# Antibody Fv variants against Burkholderia lata acylphosphatase

The target is acylphosphatase from Burkholderia lata.

Target sequence: MSRNELDERIETYYVRVRGVVQGVGFRHATVREAHALKLRGWVANLEDGTVEAMIQGSGAQIDRMLAWLRHGPPAARVTEVTFEERQTERRFERFQQQ

Starting Fv, numbered sequentially along each chain: VH: QVQLQESGPGLVKPSETLSLTCTVSGFSITLRMWHWVRQAPGKGLEWLGVIGFRGRAYYNTPFTSRLTISVDTSKNQFSLKLSSVTAADTAVYYCARYREPNGFHWGQGTLVTVSS VL: EIVLTQSPDFQSVTPKEKVTITCRASQSVGSYLHWYQQKPDQSPKLLIKHASTLESGIPSRFSGSGSGTDFTLTINSLEAEDAATYYCQQGDYFPFTFGQGTKLEIK

A model of the two together, with the target as the first chain:
């Protein structure tokens, strides 16, 4: 539970990451960071060379995840992170690589 | 090289608003989360709050009613306002950058004294 | 709020000796604990990030270890320039918190 956010409302965001982001351990590192931040959802590679993710959790932890995604693991070169809130009743049970 | 520089009045009267600005050089402010931390003379470090990508700020509990952190992306600056100050708010105020998950890199700090 | 408790509060140390400073968290912070050095009238300086990773430019006599609730900063052969106050900081949850500090002085 975030101590700075007393609102327990769960938020869900679709995220797209562009740059040199495939073949650099990005998805694996994303799963590890999401677990550390107590987020749920998934991460996947797209055929256009980008990474997409769905992230679900508290607003504070989502902001921290977005900040991490701006750089990713050491081998990555992130040029853009875009995000869009999704209104959904779905609750993910874990964070997994797809 | 990224540099952080605090600026603002060094003396503030009790009950007034303490206002500081951090100017970020060498890096776009839109790329990280930006923090304020303070240290009363002879005391330890106290985290005040942070502002992130979506323009949301998260404040330490004692400050939620008095503290505002904001960003001006056109000037590559972020700011702190702390209302209704007392002598207990006398401290060195630091702006800081946190690169997840690896800890803080700090500005030089600026002393603010709250005195009549 | 995650409380970080450092030990000792103060230590007077002879050069070349090994120094150990501990930090105990009131709940697990995983590996999201950092160590800073602060000399008088200076900003804190990052020494050890993410429990055990040495920050670039920091001498190898500094090391960090631990995970969960118990963390240690070690200076293997103290030098005079290491006289400073040392702080641990957790980055697991907001609000971020710091230990109360450990002041090292040279005998």
């Amino acid at each position: 539970m975030s101590r700075n956010e007393l609102d327990e409302r769960i938020e869900t965001y679709y995220v797209r990451v562009r740059g040199v982001v495939q073949g650099v351990g990005f998805r694996h590192a994303t799963v590890r960071e999401a677990h550390a931040l107590k987020l749920r959802g998934w991460v996947a590679n797209l055929e256009d060379g980008t990474v997409e993710a769905m992230i679900q959790g508290s607003g504070a932890q989502i902001d921290r995840m977005l900040a991490w995604l701006r750089h990713g693991p050491p081998a990555a070169r992130v040029t853009e992170v875009t995000f869009e809130e999704r209104q959904t009743e779905r609750r993910f049970e874990r964070f997994q690589q797809q | 090289q990224v540099q952080l520089q605090e600026s603002g009045p060094g003396l503030v009267k009790p009950s007034e608003t303490l206002s500081l600005t951090c100017t970020v050089s060498g890096f776009s402010i839109t790329l990280r989360m930006w923090h304020w931390v303070r240290q009363a003379p002879g005391k330890g470090l106290e985290w005040l709050g942070v502002i992130g990508f979506r323009g949301r700020a998260y404040y330490n509990t004692p400050f939620t009613s008095r503290l505002t952190i904001s960003v001006d992306t056109s000037k590559n600056q972020f700011s702190l306002k702390l209302s209704s100050v007392t002598a207990a708010d006398t401290a060195v105020y630091y702006c800081a950058r946190y690169r997840e998950p690896n800890g803080f890199h700090w500005g030089q700090g600026t002393l603010v004294t709250v005195s009549s | 709020e995650i409380v970080l408790t450092q030990s000792p509060d103060f230590q007077s140390v002879t050069p070349k000796e090994k120094v150990t400073i501990t930090c105990r968290a009131s709940q697990s912070v995983g590996s999201y604990l950092h160590w800073y050095q602060q000399k008088p009238d200076q900003s804190p300086k990052l020494l050890i990030k993410h429990a055990s990773t040495l920050e670039s430019g920091i001498p190898s006599r500094f090391s960090g270890s631990g995970s969960g609730t118990d963390f240690t900063l070690t200076i293997n052969s103290l030098e005079a320039e290491d006289a400073a106050t040392y702080y641990c900081q957790q980055g697991d949850y907001f609000p971020f918190t710091f230990g109360q500090g450990t002041k090292l002085e040279i005998k």

All structures and binding effects described here are computed predictions, not measurements.

## CDR-H3 and the light-chain loops

In the event of the heavy-chain swap R99G, affinity for the target will probably stay put. In the starting design, which serves as the reference, this CDR-H3 arginine rests against target H71. Glycine makes no lasting contact, while new ones appear elsewhere, including between the heavy-chain framework and target R3 and N4. The arginine's contact seems dispensable, and the reference is unchanged.

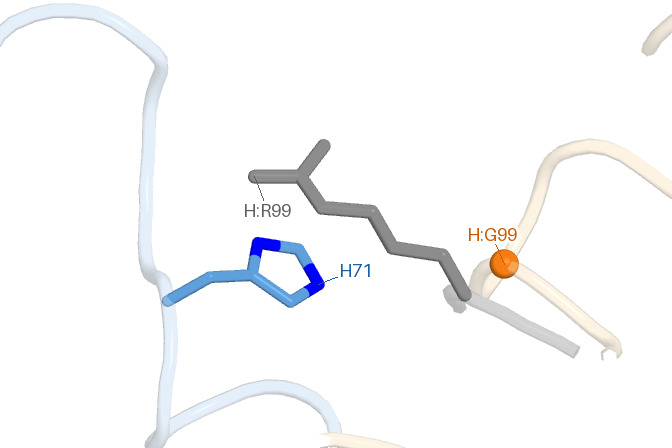
Heavy-chain R99G beside target H71, with the old side chain in gray, the new one in orange and the target in blue. The close-ups each come from a single predicted structure, whose polar contacts are dashed; only those that persist from model to model count as bonds in the text.

When heavy-chain R99S is applied, predicted binding should weaken sharply. The variant cannot be placed reliably on the target, so there are no new contacts to compare with the old one at target H71. Because glycine is tolerated here, losing the arginine is unlikely to explain the drop. The swap is not kept.

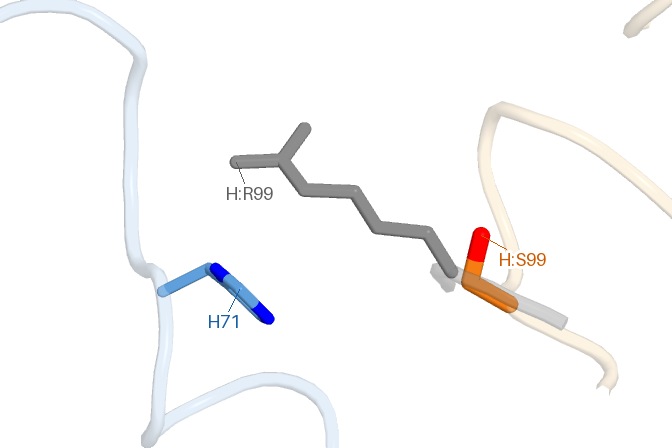
Heavy-chain R99S, shown with target H71.

The predicted binding verdict for light-chain Y32R is an improvement. The CDR-L1 tyrosine lies against target A36, whereas arginine forms a salt bridge with target E33 on the same helix. That charge pair plausibly outweighs both the nearby positive charge of target R64 and the loss of packing between heavy-chain R99 and target H71. This variant becomes the reference.

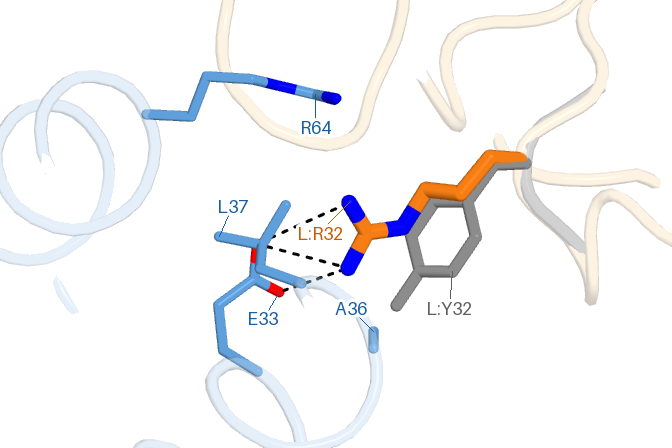
Light-chain Y32R among target E33, A36, L37 and R64.

The binder bearing heavy-chain E100S is predicted to engage the target far less tightly than the reference does. The CDR-H3 glutamate forms a salt bridge with target R64, lies against R64 and W68, and hydrogen-bonds through its backbone to target H71. Serine trades all of this for a hydrogen bond to target E33. Removing a like charge near E33 apparently cannot make up for the shorter reach, and glutamate stays.

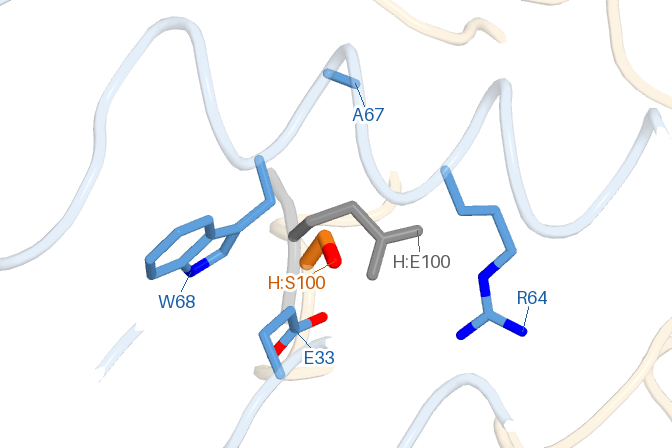
Heavy-chain E100S with target E33, R64, A67 and W68.

In the event of light-chain F94V, modelled affinity will probably fall steeply. The CDR-L3 phenylalanine spans target A60 and R64, but valine reaches only A60. Heavy-chain M33 also loses its packing with target A67, as does heavy-chain E100 with target R64 and W68. The large ring may therefore help seat both chains against this helix, and it is retained.

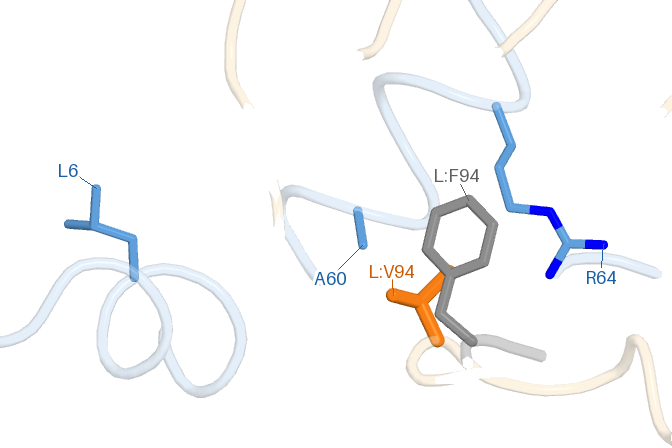
Light-chain F94V with target L6, A60 and R64.

When light-chain G91Q is applied, binding is expected to weaken. Both residues hydrogen-bond to target R64 through the CDR-L3 backbone, so the direct contact does not explain the difference. A side chain here may crowd or reshape the loop, and heavy-chain F53 does lose its contact with target A67. The reference keeps glycine.

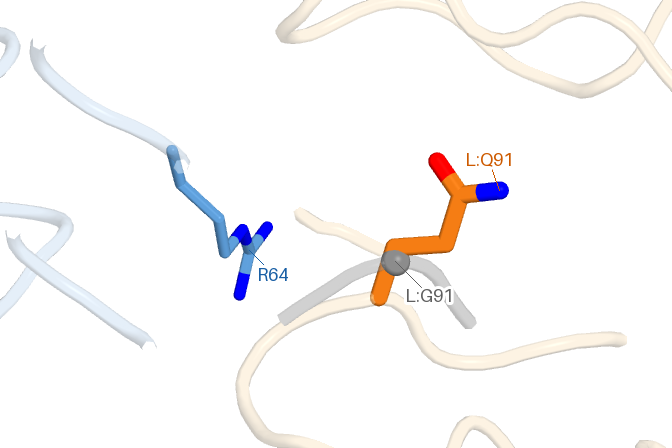
Light-chain G91Q next to target R64.

## CDR-H2, CDR-H1 and neighboring loops

The computed verdict for heavy-chain Y59R is that binding holds steady. The CDR-H2 tyrosine only grazes target L6, while arginine hydrogen-bonds to target S2 and the R3 backbone and forms a salt bridge with target E5. These additions bring no clear benefit, perhaps because polar contacts with an exposed chain end compete with water. The swap is not carried forward.

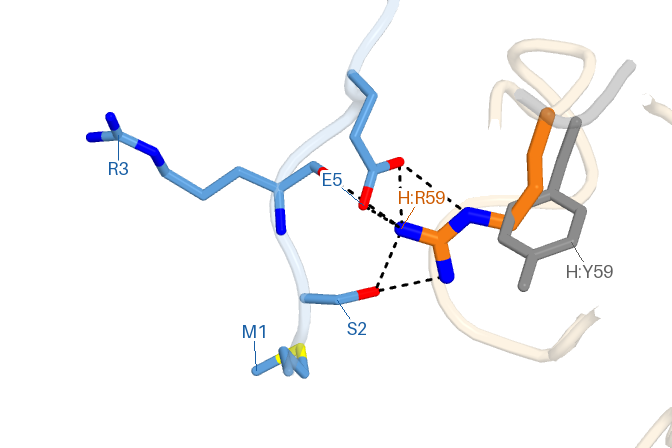
Heavy-chain Y59R with target M1, S2, R3 and E5.

The binder bearing heavy-chain R32D is predicted to engage the target more tightly than the reference does. The CDR-H1 arginine sits near another positive charge, target R70, whereas aspartate just brushes target A67 and H71. Relief of repulsion is a likely reason, and heavy-chain F27, L31 and R99 gain contacts around target R70 and H71. Heavy-chain E100 loses its salt bridge with target R64, suggesting that this bridge is not essential. The variant becomes the reference.

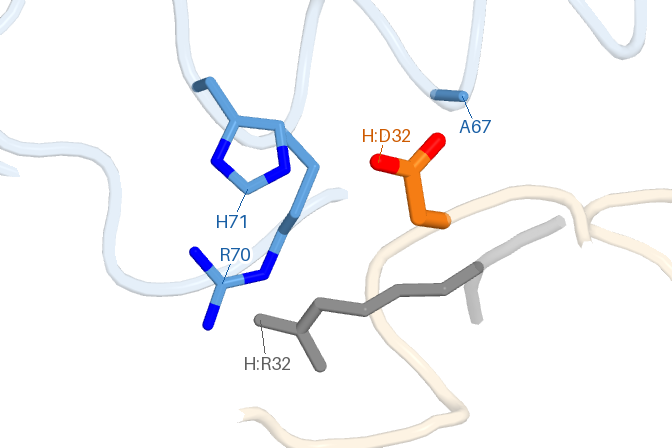
Heavy-chain R32D near target A67, R70 and H71.

In the event of light-chain Y93G, predicted affinity will probably rise slightly. In the reference, this CDR-L3 tyrosine leans on target Q61, while glycine makes only glancing contact with target R64. The contacts do not account for the gain, although glycine might let the loop settle more easily. The swap joins the reference.

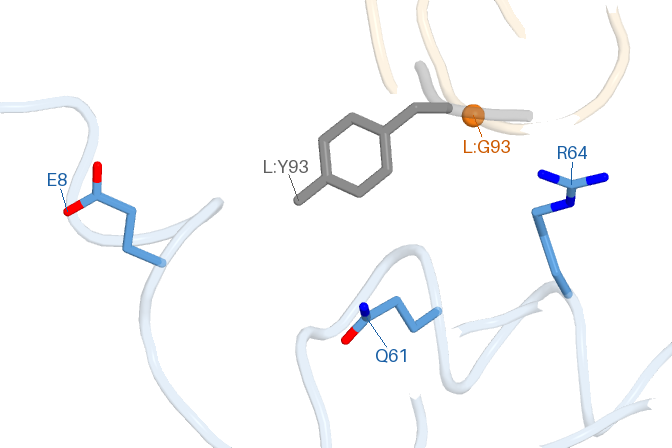
Light-chain Y93G with target E8, Q61 and R64.

When heavy-chain R99D is applied, modelled binding should persist essentially unchanged. Aspartate gives up the arginine's packing against target H71, which instead hydrogen-bonds to heavy-chain R97. In CDR-H2, heavy-chain R56 gains a salt bridge with target E5, while heavy-chain F53 and R54 lose some packing. Even a charge reversal appears tolerable at this position, but the reference stays as it is.

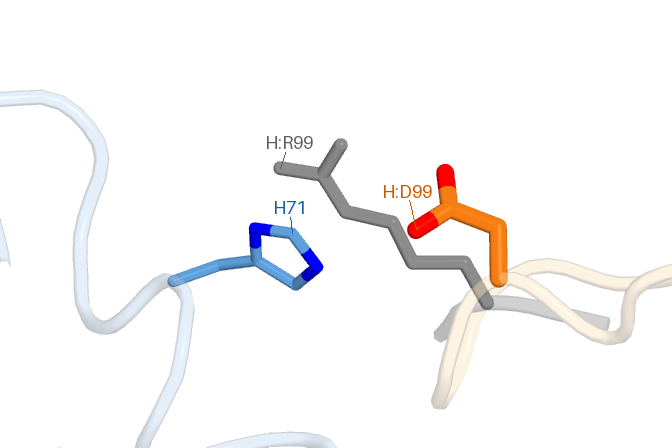
Heavy-chain R99D and target H71.

The predicted binding verdict for heavy-chain F53L is a slight improvement. The CDR-H2 phenylalanine touches target L66, A67, R70 and F83, and leucine keeps only L66 and A67. A smaller aliphatic side chain may fit this nonpolar patch of helix more comfortably, even though it covers less of the target. This variant is the new reference.

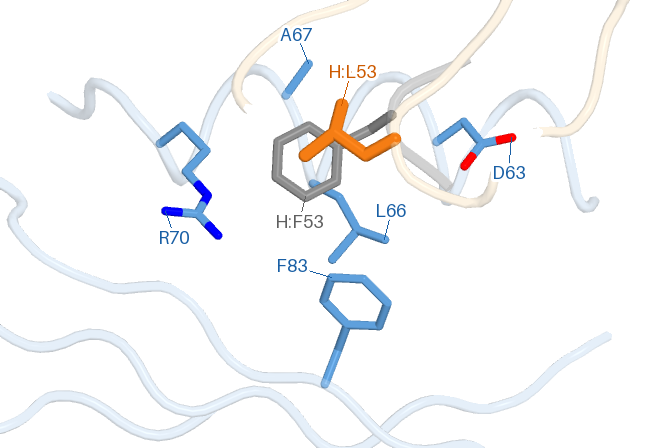
Heavy-chain F53L with target D63, L66, A67, R70 and F83.

## Positions facing target H71 and the E33 to K38 stretch

The binder bearing heavy-chain R99F is expected to engage the target about as tightly as the reference does. Phenylalanine lies against target H71, as arginine did. Heavy-chain residues 56 to 58 pick up contacts with target E5, and heavy-chain M33 loses its contact with target A67. An aromatic partner for the histidine seems to offer no advantage, so the swap is set aside.

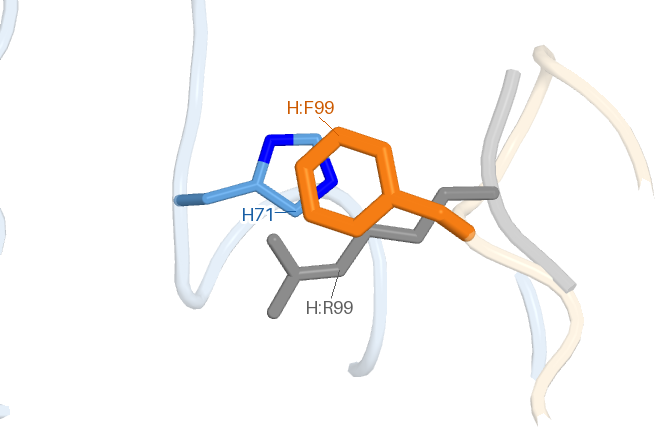
Heavy-chain R99F alongside target H71.

In the event of heavy-chain L31W, computed affinity will probably remain level. The CDR-H1 leucine contacts target R70. Tryptophan keeps that contact, extends to target H71, V78 and T79, and adds a backbone hydrogen bond to H71. The wider footprint yields no evident gain, possibly because accommodating the bulky ring has its own cost. Leucine is retained.

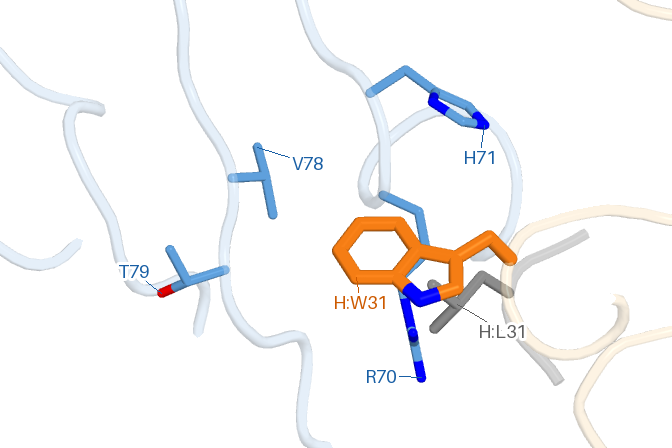
Heavy-chain L31W with target R70, H71, V78 and T79.

When light-chain D92S is applied, predicted binding should stay much the same. Serine loses the aspartate's salt bridge with target K38 but preserves the backbone hydrogen bond to target R64. This suggests that the charge pair between CDR-L3 and the target loop contributes little. The reference keeps aspartate.

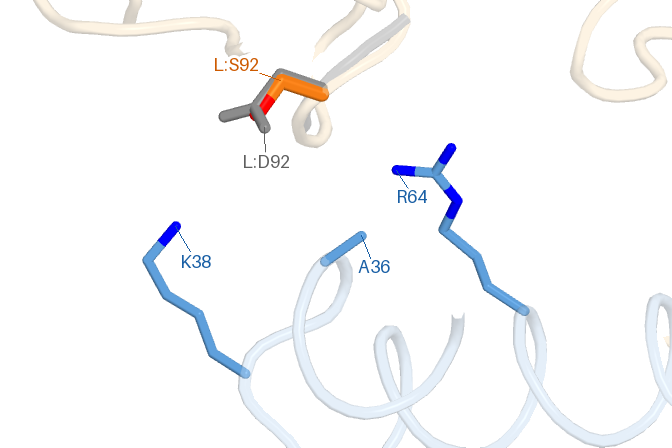
Light-chain D92S with target A36, K38 and R64.

The modelled verdict for heavy-chain R99S, now made in the current reference, is steady binding. Serine drops the packing against target H71 and finds no stable partner. Elsewhere, heavy-chain R56 and Y58 gain contacts with target E5, and heavy-chain L53 loses target L66. The steep decline seen with this swap in the starting design may thus reflect that background or its uncertain placement more than serine itself. The swap is not adopted.

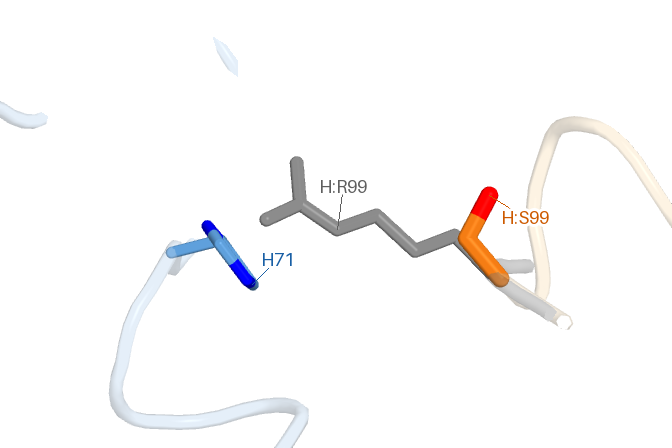
Heavy-chain R99S in close-up with target H71.

The binder bearing heavy-chain R99L is predicted to hold the target about as tightly as the reference does. Leucine does not maintain the arginine's contact with target H71. The heavy chain gains packing at target N4 and L6, while heavy-chain Y58 loses packing at target G59 and D63. Position 99 again appears permissive, and the reference stands.

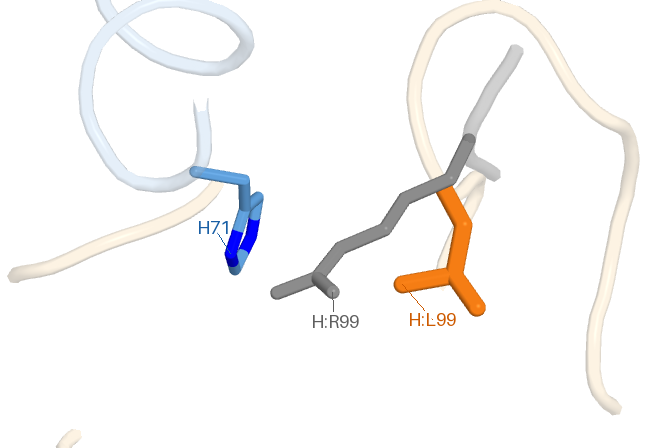
Heavy-chain R99L, drawn with target H71.

In the event of light-chain R32Y, predicted affinity will probably decrease. Restoring the starting tyrosine exchanges the salt bridge with target E33 for packing against target A36, and light-chain D92 loses its bridge to target K38. Since that second bridge appears expendable in the D92S variant, the loss at E33 is the likelier cause. Arginine is kept.

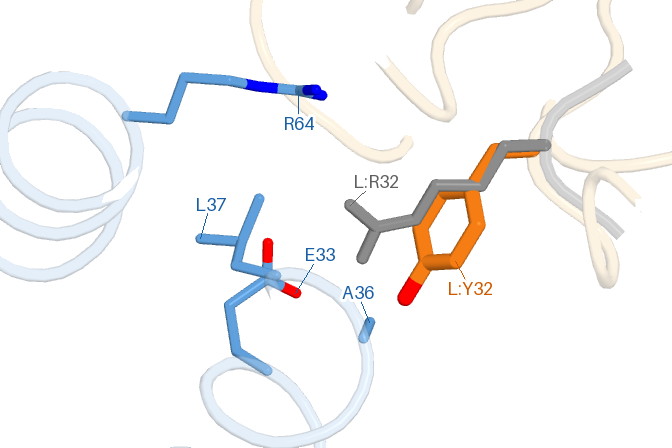
Light-chain R32Y among target E33, A36, L37 and R64.

## The interface as a whole

The best design in the series carries heavy-chain R32D and F53L together with light-chain Y32R and Y93G. It is predicted to bind far better than the starting design, and its interface is modelled with confidence.

Its sequence is: VH: QVQLQESGPGLVKPSETLSLTCTVSGFSITLDMWHWVRQAPGKGLEWLGVIGLRGRAYYNTPFTSRLTISVDTSKNQFSLKLSSVTAADTAVYYCARYREPNGFHWGQGTLVTVSS VL: EIVLTQSPDFQSVTPKEKVTITCRASQSVGSRLHWYQQKPDQSPKLLIKHASTLESGIPSRFSGSGSGTDFTLTINSLEAEDAATYYCQQGDGFPFTFGQGTKLEIK

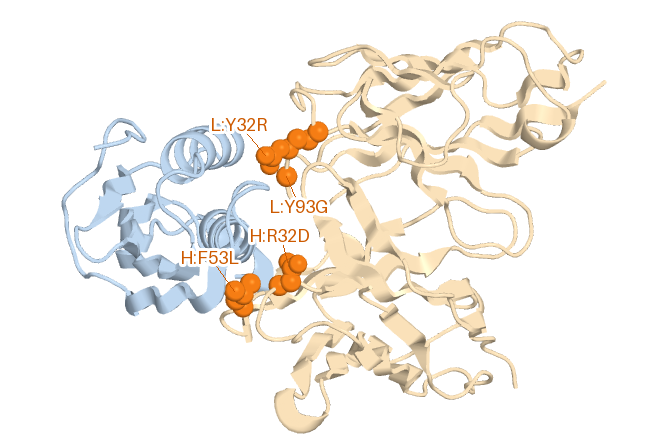
The whole final complex, with the target in pale blue, the binder in pale orange and the side chains that differ from the start as orange spheres.

The predictions favor a binder that grips the target helix from G59 to H71 with both chains. Light-chain F94 and F96 lie against target R64, which also hydrogen-bonds to the backbones of light-chain G91 and D92. Heavy-chain M33 and L53 supply nonpolar packing around target A67, with leucine slightly preferred to phenylalanine at position 53. Heavy-chain R54 forms salt bridges with target E11 and D63, and heavy-chain Y58 hydrogen-bonds to D63. The roles of heavy-chain M33, R54 and Y58 and light-chain F96 rest on modelled contacts alone, as no variant changes them.

Charge matching appears to offer the clearest predicted gains. Arginine is favored at light-chain 32, facing target E33, and aspartate is favored over arginine at heavy-chain 32, near target R70. In CDR-L3, the predictions prefer glycine at light-chain 91, glycine more mildly at 93, and a large aromatic side chain at 94. They argue strongly against shrinking light-chain F94 to valine or heavy-chain E100 to serine, although E100 has no steady target contact in the best design and its role may be indirect.

Heavy-chain 99 accepts varied side chains with no predicted benefit, the one exception to this tolerance being serine in the starting design, and light-chain 92 appears not to need its charge. Extra contacts from heavy-chain 31 or 59 likewise leave predicted affinity level. Overall, the predictions favor preserving the packing around target R64 and matching the flanking charges over enlarging the footprint.